Engineer: The target is a Spo0A C-terminal domain-containing protein from a Clostridiaceae bacterium, and the binder is a nanobody.

Target: METRNREGLILIYACEFGLSLYKGTKYIRLILKHYMENGDFESAAGCKRAVSAAAKEAGIDTGNLKRGVLYSLRKNWAYGSAAAWKHYTGWEGAELPDKDAAIRLLCENYPAFEEKYTNGARIPSPWG

Starting nanobody: QVQLVESGGGLVQPGGSLRLSCVASGFTISSYIVNWFRQAPGKEREFVAGVFRSDGSGYYADSVKGRFTVSRDDAKNTVYLQMNSLKPEDTGVYYCKRFDWDSDEWLWGQGTQVTVSS

Predicted complex (target, then binder):
Amino acid sequence: METRNREGLILIYACEFGLSLYKGTKYIRLILKHYMENGDFESAAGCKRAVSAAAKEAGIDTGNLKRGVLYSLRKNWAYGSAAAWKHYTGWEGAELPDKDAAIRLLCENYPAFEEKYTNGARIPSPWG
Amino acid sequence: QVQLVESGGGLVQPGGSLRLSCVASGFTISSYIVNWFRQAPGKEREFVAGVFRSDGSGYYADSVKGRFTVSRDDAKNTVYLQMNSLKPEDTGVYYCKRFDWDSDEWLWGQGTQVTVSS
């Protein structure tokens, strides 16, 4: 059985950016879940709606949701996540992208990750 | 055959403008992320700007934000880089680059020379 559930793939994706140990992991997982559910991959509106839906599900406002994600991303940038950013998103700036671009890059590159690993590519278990 | 071809480089005075083109062959450019890089002689390649796959809008390195704009013309299978307010520091060979998920490698163009000099 090669099928992996979306929730597991989203977790692995977040871990590639070093998010497994931070509160922002919860928030980016909700954002990516809603992004895939709304399916709007042809405009900026898909990511924006996913952020709004994630905030509603988490019971917080969108500003707090974004701050939690960005805090976690900044922490991991200092610990060397720049390689994951280059590999998965093509971002090679010296600093983390601005907050809206960072979240949007994560959203817009997730469907390709899911497609690659859903189709039988081996991926590490997040549980060891 | 899959390839990217850059053009539009040249010699320009500081404060001038240039528009670079990146033409894709063998794939649909709107289906991929296609980013711009540059390399000055003796220096490492550096990221300049990227194109959001969904709508062709841009994201930028801090050094070019506000001066450079990316756009995409799907009918021509082309990504553009509009460079305004050019500085001598912008001198270099400009490359476009596509990420290739099948090979885990980036596909590079040949580059186009931009020289900003008095």

Where is the site?

Analyst: It covers the target's helical stretch from Ala101 to Tyr117, the segment from Lys86 to Glu95, and a loop around Glu42 and Ser43. Numbering runs sequentially along each chain, without an antibody scheme. All structures and binding effects here come from computation, not laboratory measurement.

Engineer: The first step is p.Phe52Lys, in CDR2. What happens?

Analyst: It is predicted to weaken binding sharply. The binder's Phe52 rests against target Ala101, Arg104, Leu105 and Glu108, whereas the lysine variant has no reliable placement. A positive charge probably suits neither the nonpolar surface nor nearby Arg104. The starting design remains the current lead.

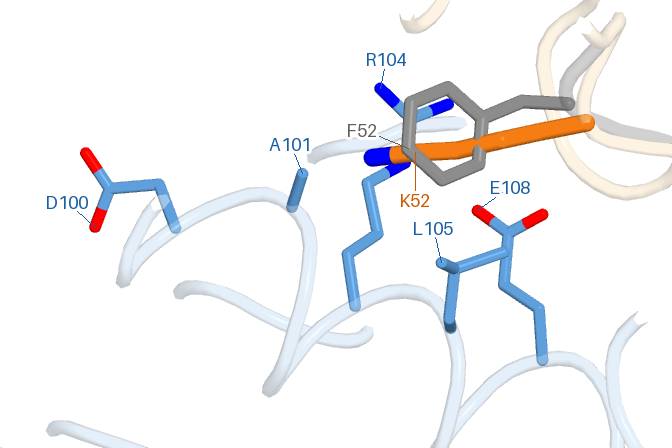
p.Phe52Lys laid onto the earlier pose, with the old side chain gray, the new one orange, and target Ala101, Arg104, Leu105 and Glu108 blue. Dashes in these pictures mark polar contacts in a single prediction; the text goes by what most predictions agree on, which may be fewer bonds.

Engineer: What about p.Tyr59Trp, also in CDR2?

Analyst: Predicted affinity is far lower, so the change is dropped. Tyr59 hydrogen-bonds to the backbone of target Thr89 and lies against Trp91 and Leu105. With tryptophan the pose becomes uncertain, perhaps because the larger ring fits poorly and lacks the hydroxyl.

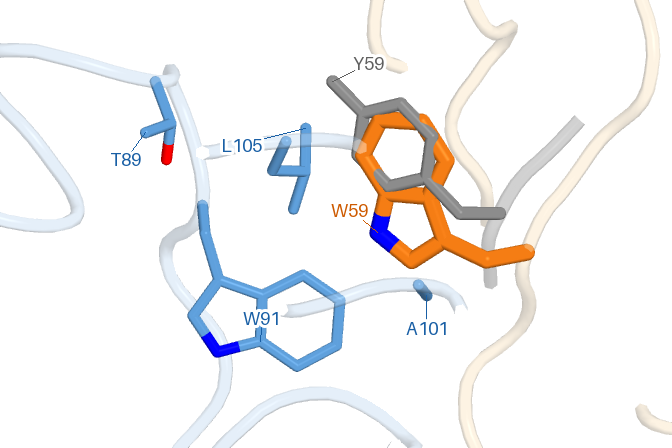
p.Tyr59Trp beside target Thr89, Trp91, Ala101 and Leu105.

Engineer: And p.Phe52Gln?

Analyst: That is also predicted to weaken binding greatly, leaving no dependable pose. Glutamine is neutral, so charge alone cannot explain both results here. A polar tip seems a poor substitute for phenylalanine against target Ala101 and Leu105. Phe52 stays.

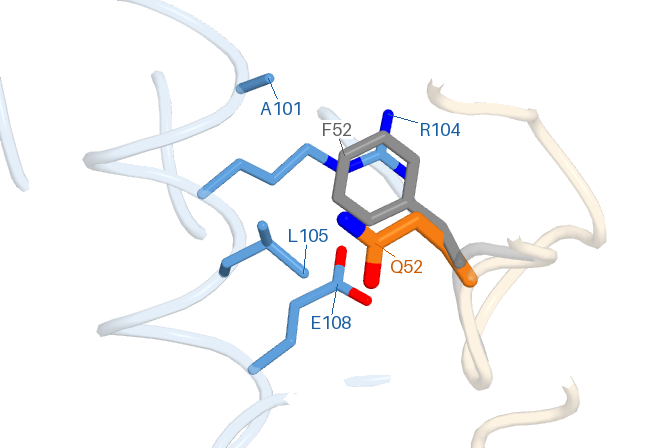
p.Phe52Gln laid onto the earlier pose, near target Ala101, Arg104, Leu105 and Glu108.

Engineer: How does p.Phe52Met/p.Phe99Trp/p.Asp102Pro fare?

Analyst: It is predicted to strengthen binding and becomes the current lead. Met52 keeps the nonpolar packing against target Ala101, Arg104 and Leu105, though not Glu108 in this model. In CDR3, Trp99 touches target His87 as phenylalanine does, and adds a hydrogen bond to its backbone, which an indole NH makes possible.

Asp102 has no lasting contact, while Pro102 leans on target Lys116 and hydrogen-bonds to it through its own backbone. The binder's Trp101 also gains contact with His87 and a hydrogen bond to the Tyr88 backbone. Proline may steady the loop, but no single change can take the credit.

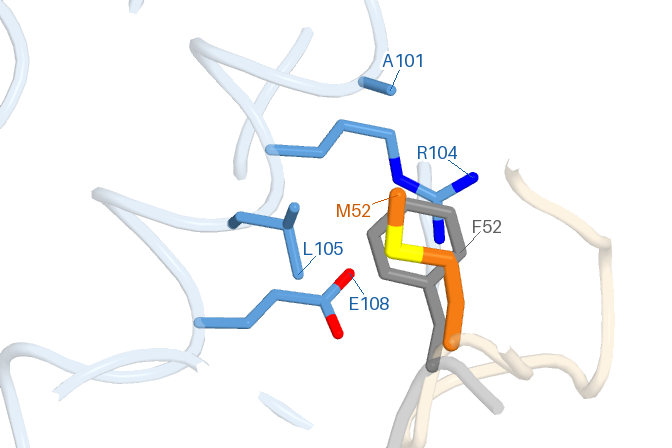
p.Phe52Met among target Ala101, Arg104, Leu105 and Glu108.

Engineer: Next is p.Asn35Ser/p.Ser54His/p.Tyr59Asn, across CDR1 and CDR2.

Analyst: Predicted affinity falls far below the current lead's, and the set is discarded. In the lead, Asn35 hydrogen-bonds to the backbone of target Gly90, and Tyr59 covers Trp91 and Leu105. Ser54 nestles against Glu42 and Ser43 while hydrogen-bonding to Arg104 and Glu108. The variant has no trustworthy pose. Shorter reach at 35, crowding at 54 or the missing ring at 59 could each contribute.

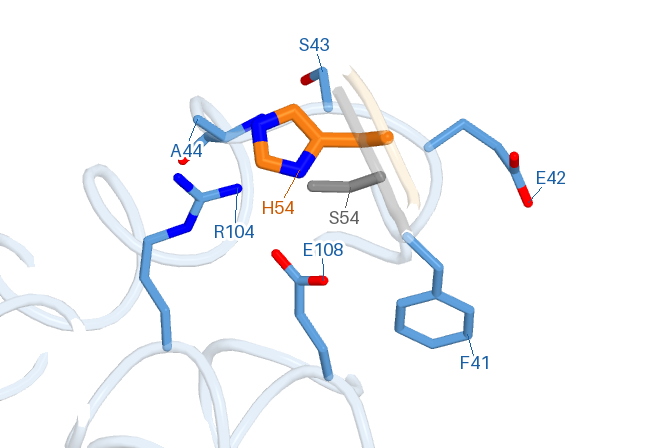
p.Ser54His laid onto the earlier pose, near target Glu42, Ser43, Arg104 and Glu108.

Engineer: What does p.Val34Met do in CDR1?

Analyst: It is predicted to weaken binding severely and is not kept. Val34 makes no consistent contact with the target, so contacts do not explain why the pose becomes uncertain. This position usually points into a nanobody's core, where a longer side chain might disturb the loops.

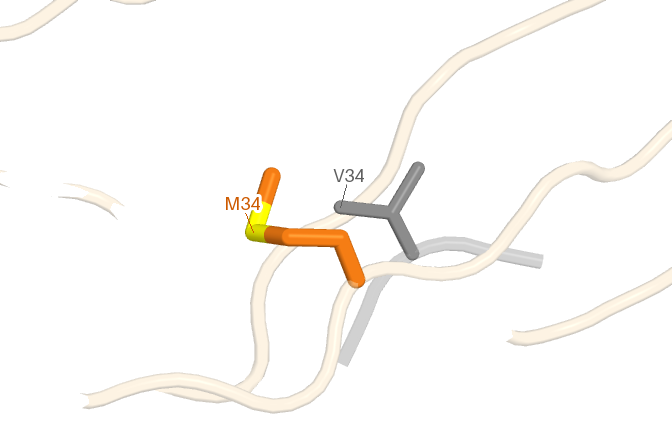
p.Val34Met, with no target residue close enough to draw.

Engineer: And p.Glu105Thr, in the binder's CDR3?

Analyst: Predicted affinity is higher, making this the current lead. Neither glutamate nor threonine stays in touch with the target, so the cause is unclear. Removing a negative charge might help near a site with several acidic residues.

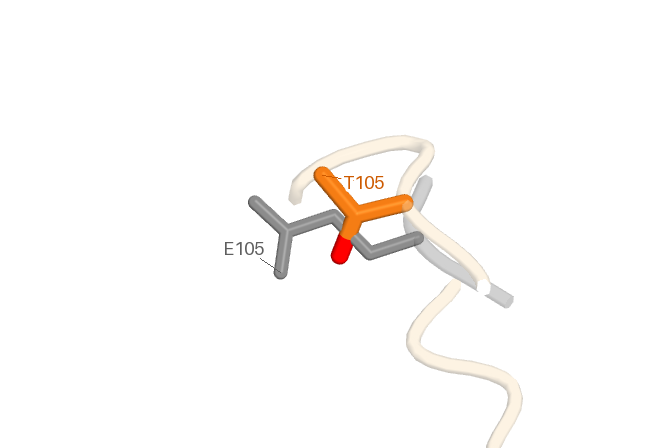
p.Glu105Thr, with no target residue near enough to show.

Engineer: Back in CDR2, what about p.Asp55Gly?

Analyst: Binding is predicted to weaken dramatically, so Asp55 stays. Its carboxylate forms a salt bridge with target Arg104. Glycine cannot supply that charge and may loosen the loop, and the variant finds no convincing pose.

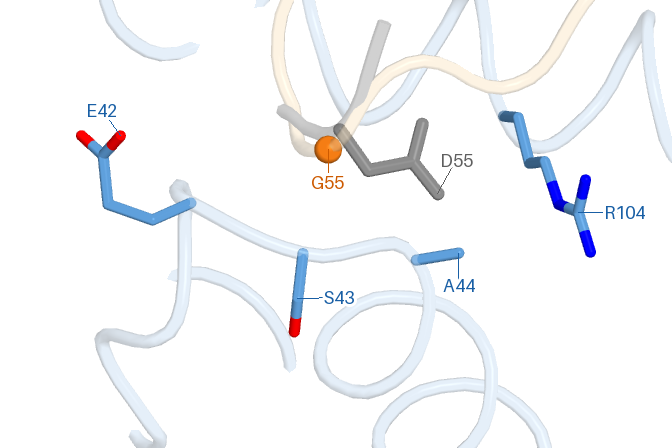
p.Asp55Gly near target Glu42, Ser43, Ala44 and Arg104.

Engineer: What if the change is p.Asp55Glu?

Analyst: Predicted affinity is again much lower, with no reliable pose, and the lead stands. Glutamate keeps the charge but is one methylene longer. Together with glycine, this suggests that the bridge to target Arg104, or the loop's shape, depends on aspartate's particular geometry.

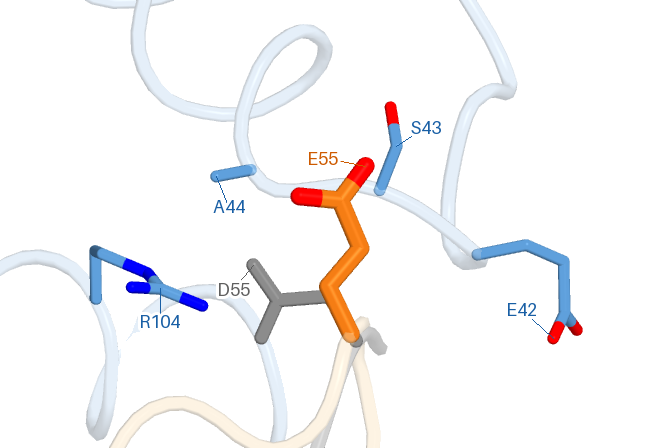
p.Asp55Glu near target Glu42, Ser43, Ala44 and Arg104.

Engineer: How about p.Met52Trp?

Analyst: It is predicted to weaken binding by a wide margin, so methionine is retained. In the current lead, Met52 fits against target Ala101, Arg104, Leu105 and Glu108. Tryptophan leaves the placement unresolved. Since phenylalanine is accommodated, the position seems to want a nonpolar side chain of limited size.

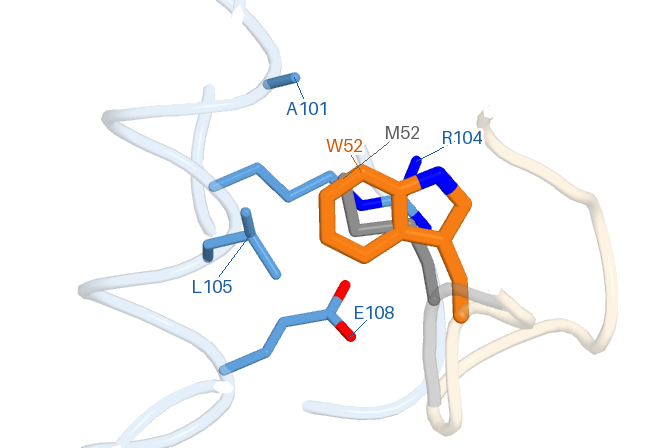
p.Met52Trp beside target Ala101, Arg104, Leu105 and Glu108.

Engineer: Then p.Met52Ser/p.Asp55Tyr/p.Pro102Gln?

Analyst: Predicted affinity drops steeply, and none of these carries forward. The set gives up Met52's nonpolar bulk, Asp55's charge opposite target Arg104, and the proline whose backbone bonds to target Lys116. No credible pose emerges. That agrees with earlier steps at 52 and 55, but the individual effects cannot be separated.

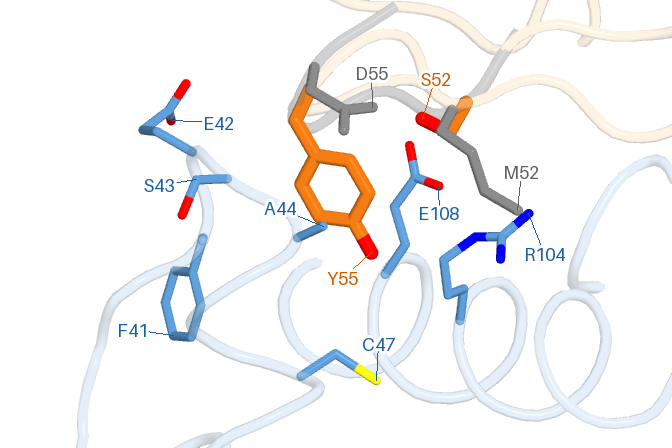
p.Asp55Tyr and p.Met52Ser near target Glu42, Ser43, Arg104 and Glu108.

Engineer: What happens with p.Asn35Phe?

Analyst: This is predicted to weaken binding heavily and is set aside. Asn35's amide hydrogen-bonds to the backbone of target Gly90. A phenyl ring cannot do that and probably crowds the spot, which may be why the pose is no longer dependable.

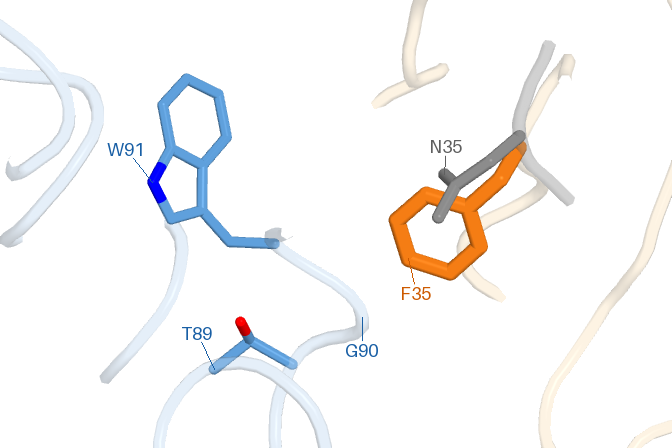
p.Asn35Phe beside target Thr89, Gly90 and Trp91.

Engineer: And p.Ser31Lys, in CDR1?

Analyst: It is predicted to strengthen binding and gives the new current lead. Neither serine nor lysine holds a contact with the target, but the binder's Arg53 gains a hydrogen bond to target Asn109. The effect may be indirect, through a loop adjustment or a more favorable overall charge.

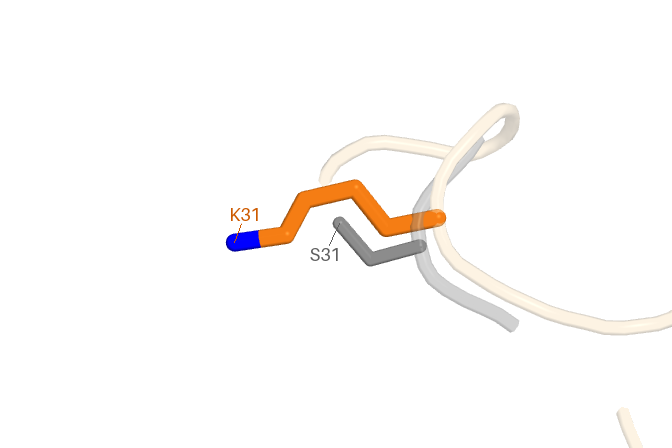
p.Ser31Lys, with no target residue within drawing distance.

Engineer: What about p.Ser57Tyr, in CDR2?

Analyst: Predicted affinity is far lower, and Ser57 stays. Serine hydrogen-bonds to target Arg104, whereas tyrosine only lies against Arg104 and Ala101. The binder also loses Arg53's bond to Asn109 and Trp101's contact with His87. The ring seems to trade a well-placed polar interaction for bulk that shifts the wider interface.

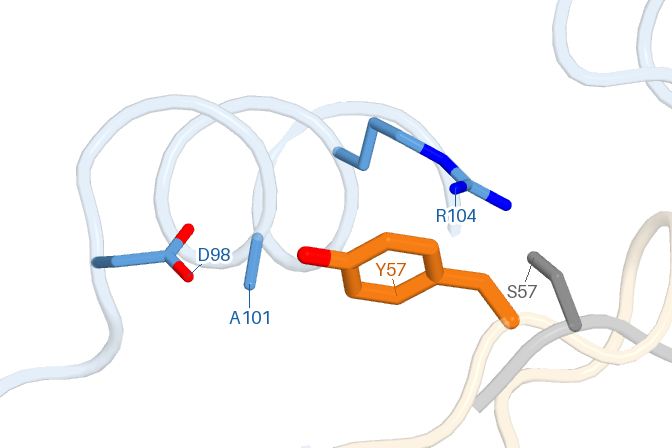
p.Ser57Tyr near target Asp98, Ala101 and Arg104.

Engineer: How does p.Ile33Leu compare, in CDR1?

Analyst: It is predicted to weaken binding, though less drastically, so isoleucine is kept. Both side chains touch target Thr89, and the contacts do not explain the difference. Isoleucine's branch near the backbone may suit the local shape better.

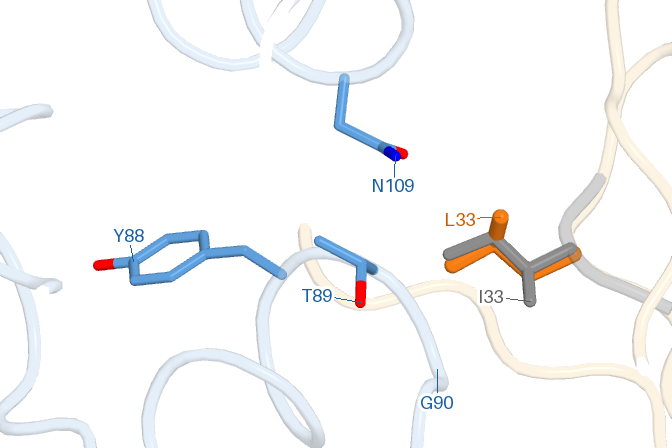
p.Ile33Leu near target Tyr88, Thr89, Gly90 and Asn109.

Engineer: Which design is best overall?

Analyst: The one carrying p.Ser31Lys/p.Phe52Met/p.Phe99Trp/p.Asp102Pro/p.Glu105Thr. Its predicted affinity is much higher than the starting design's, and its interface is modelled with confidence.

Final nanobody: QVQLVESGGGLVQPGGSLRLSCVASGFTISKYIVNWFRQAPGKEREFVAGVMRSDGSGYYADSVKGRFTVSRDDAKNTVYLQMNSLKPEDTGVYYCKRWDWPSDTWLWGQGTQVTVSS

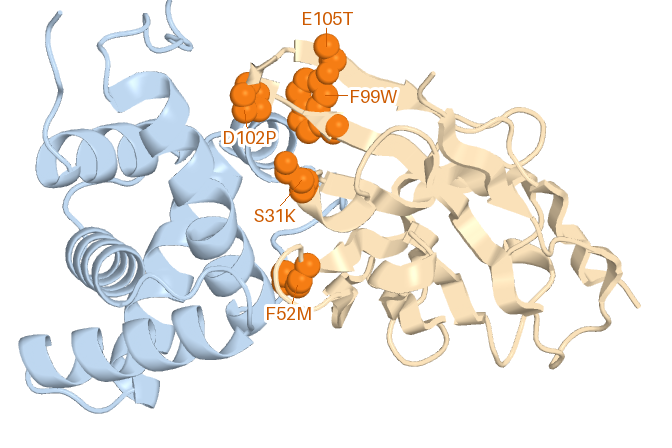
The final complex, with the target pale blue, the binder pale orange, and side chains that differ from the start as orange spheres.

Engineer: So what does this target want from a binder?

Analyst: The predictions favor a closely fitted CDR2 around target Arg104: aspartate at binder position 55 for the salt bridge, and small serines at 54 and 57 for hydrogen bonds. Beside them, a medium-sized nonpolar residue at 52 and Tyr59 cover target Leu105, while Arg53 reaches Asn109.

In CDR1, they favor Ile33 against target Thr89 and Asn35 at the Gly90 backbone. In CDR3, Trp99, Trp101 and Pro102 together engage the surface formed by target His87, Tyr88 and Ala112 to Tyr117. The binder's Phe37 and Phe47 meet the Trp91 and Glu92 region, and its Lys97 and Lys65 pair with target Glu92 and Asp98, though these framework and lysine contacts are not tested by any change. Lys31 and Thr105 are favored without direct contact.

The predictions argue against polar or oversized residues at 52, replacing Asp55 even with glutamate, and extra bulk at 34, 35, 57 or 59.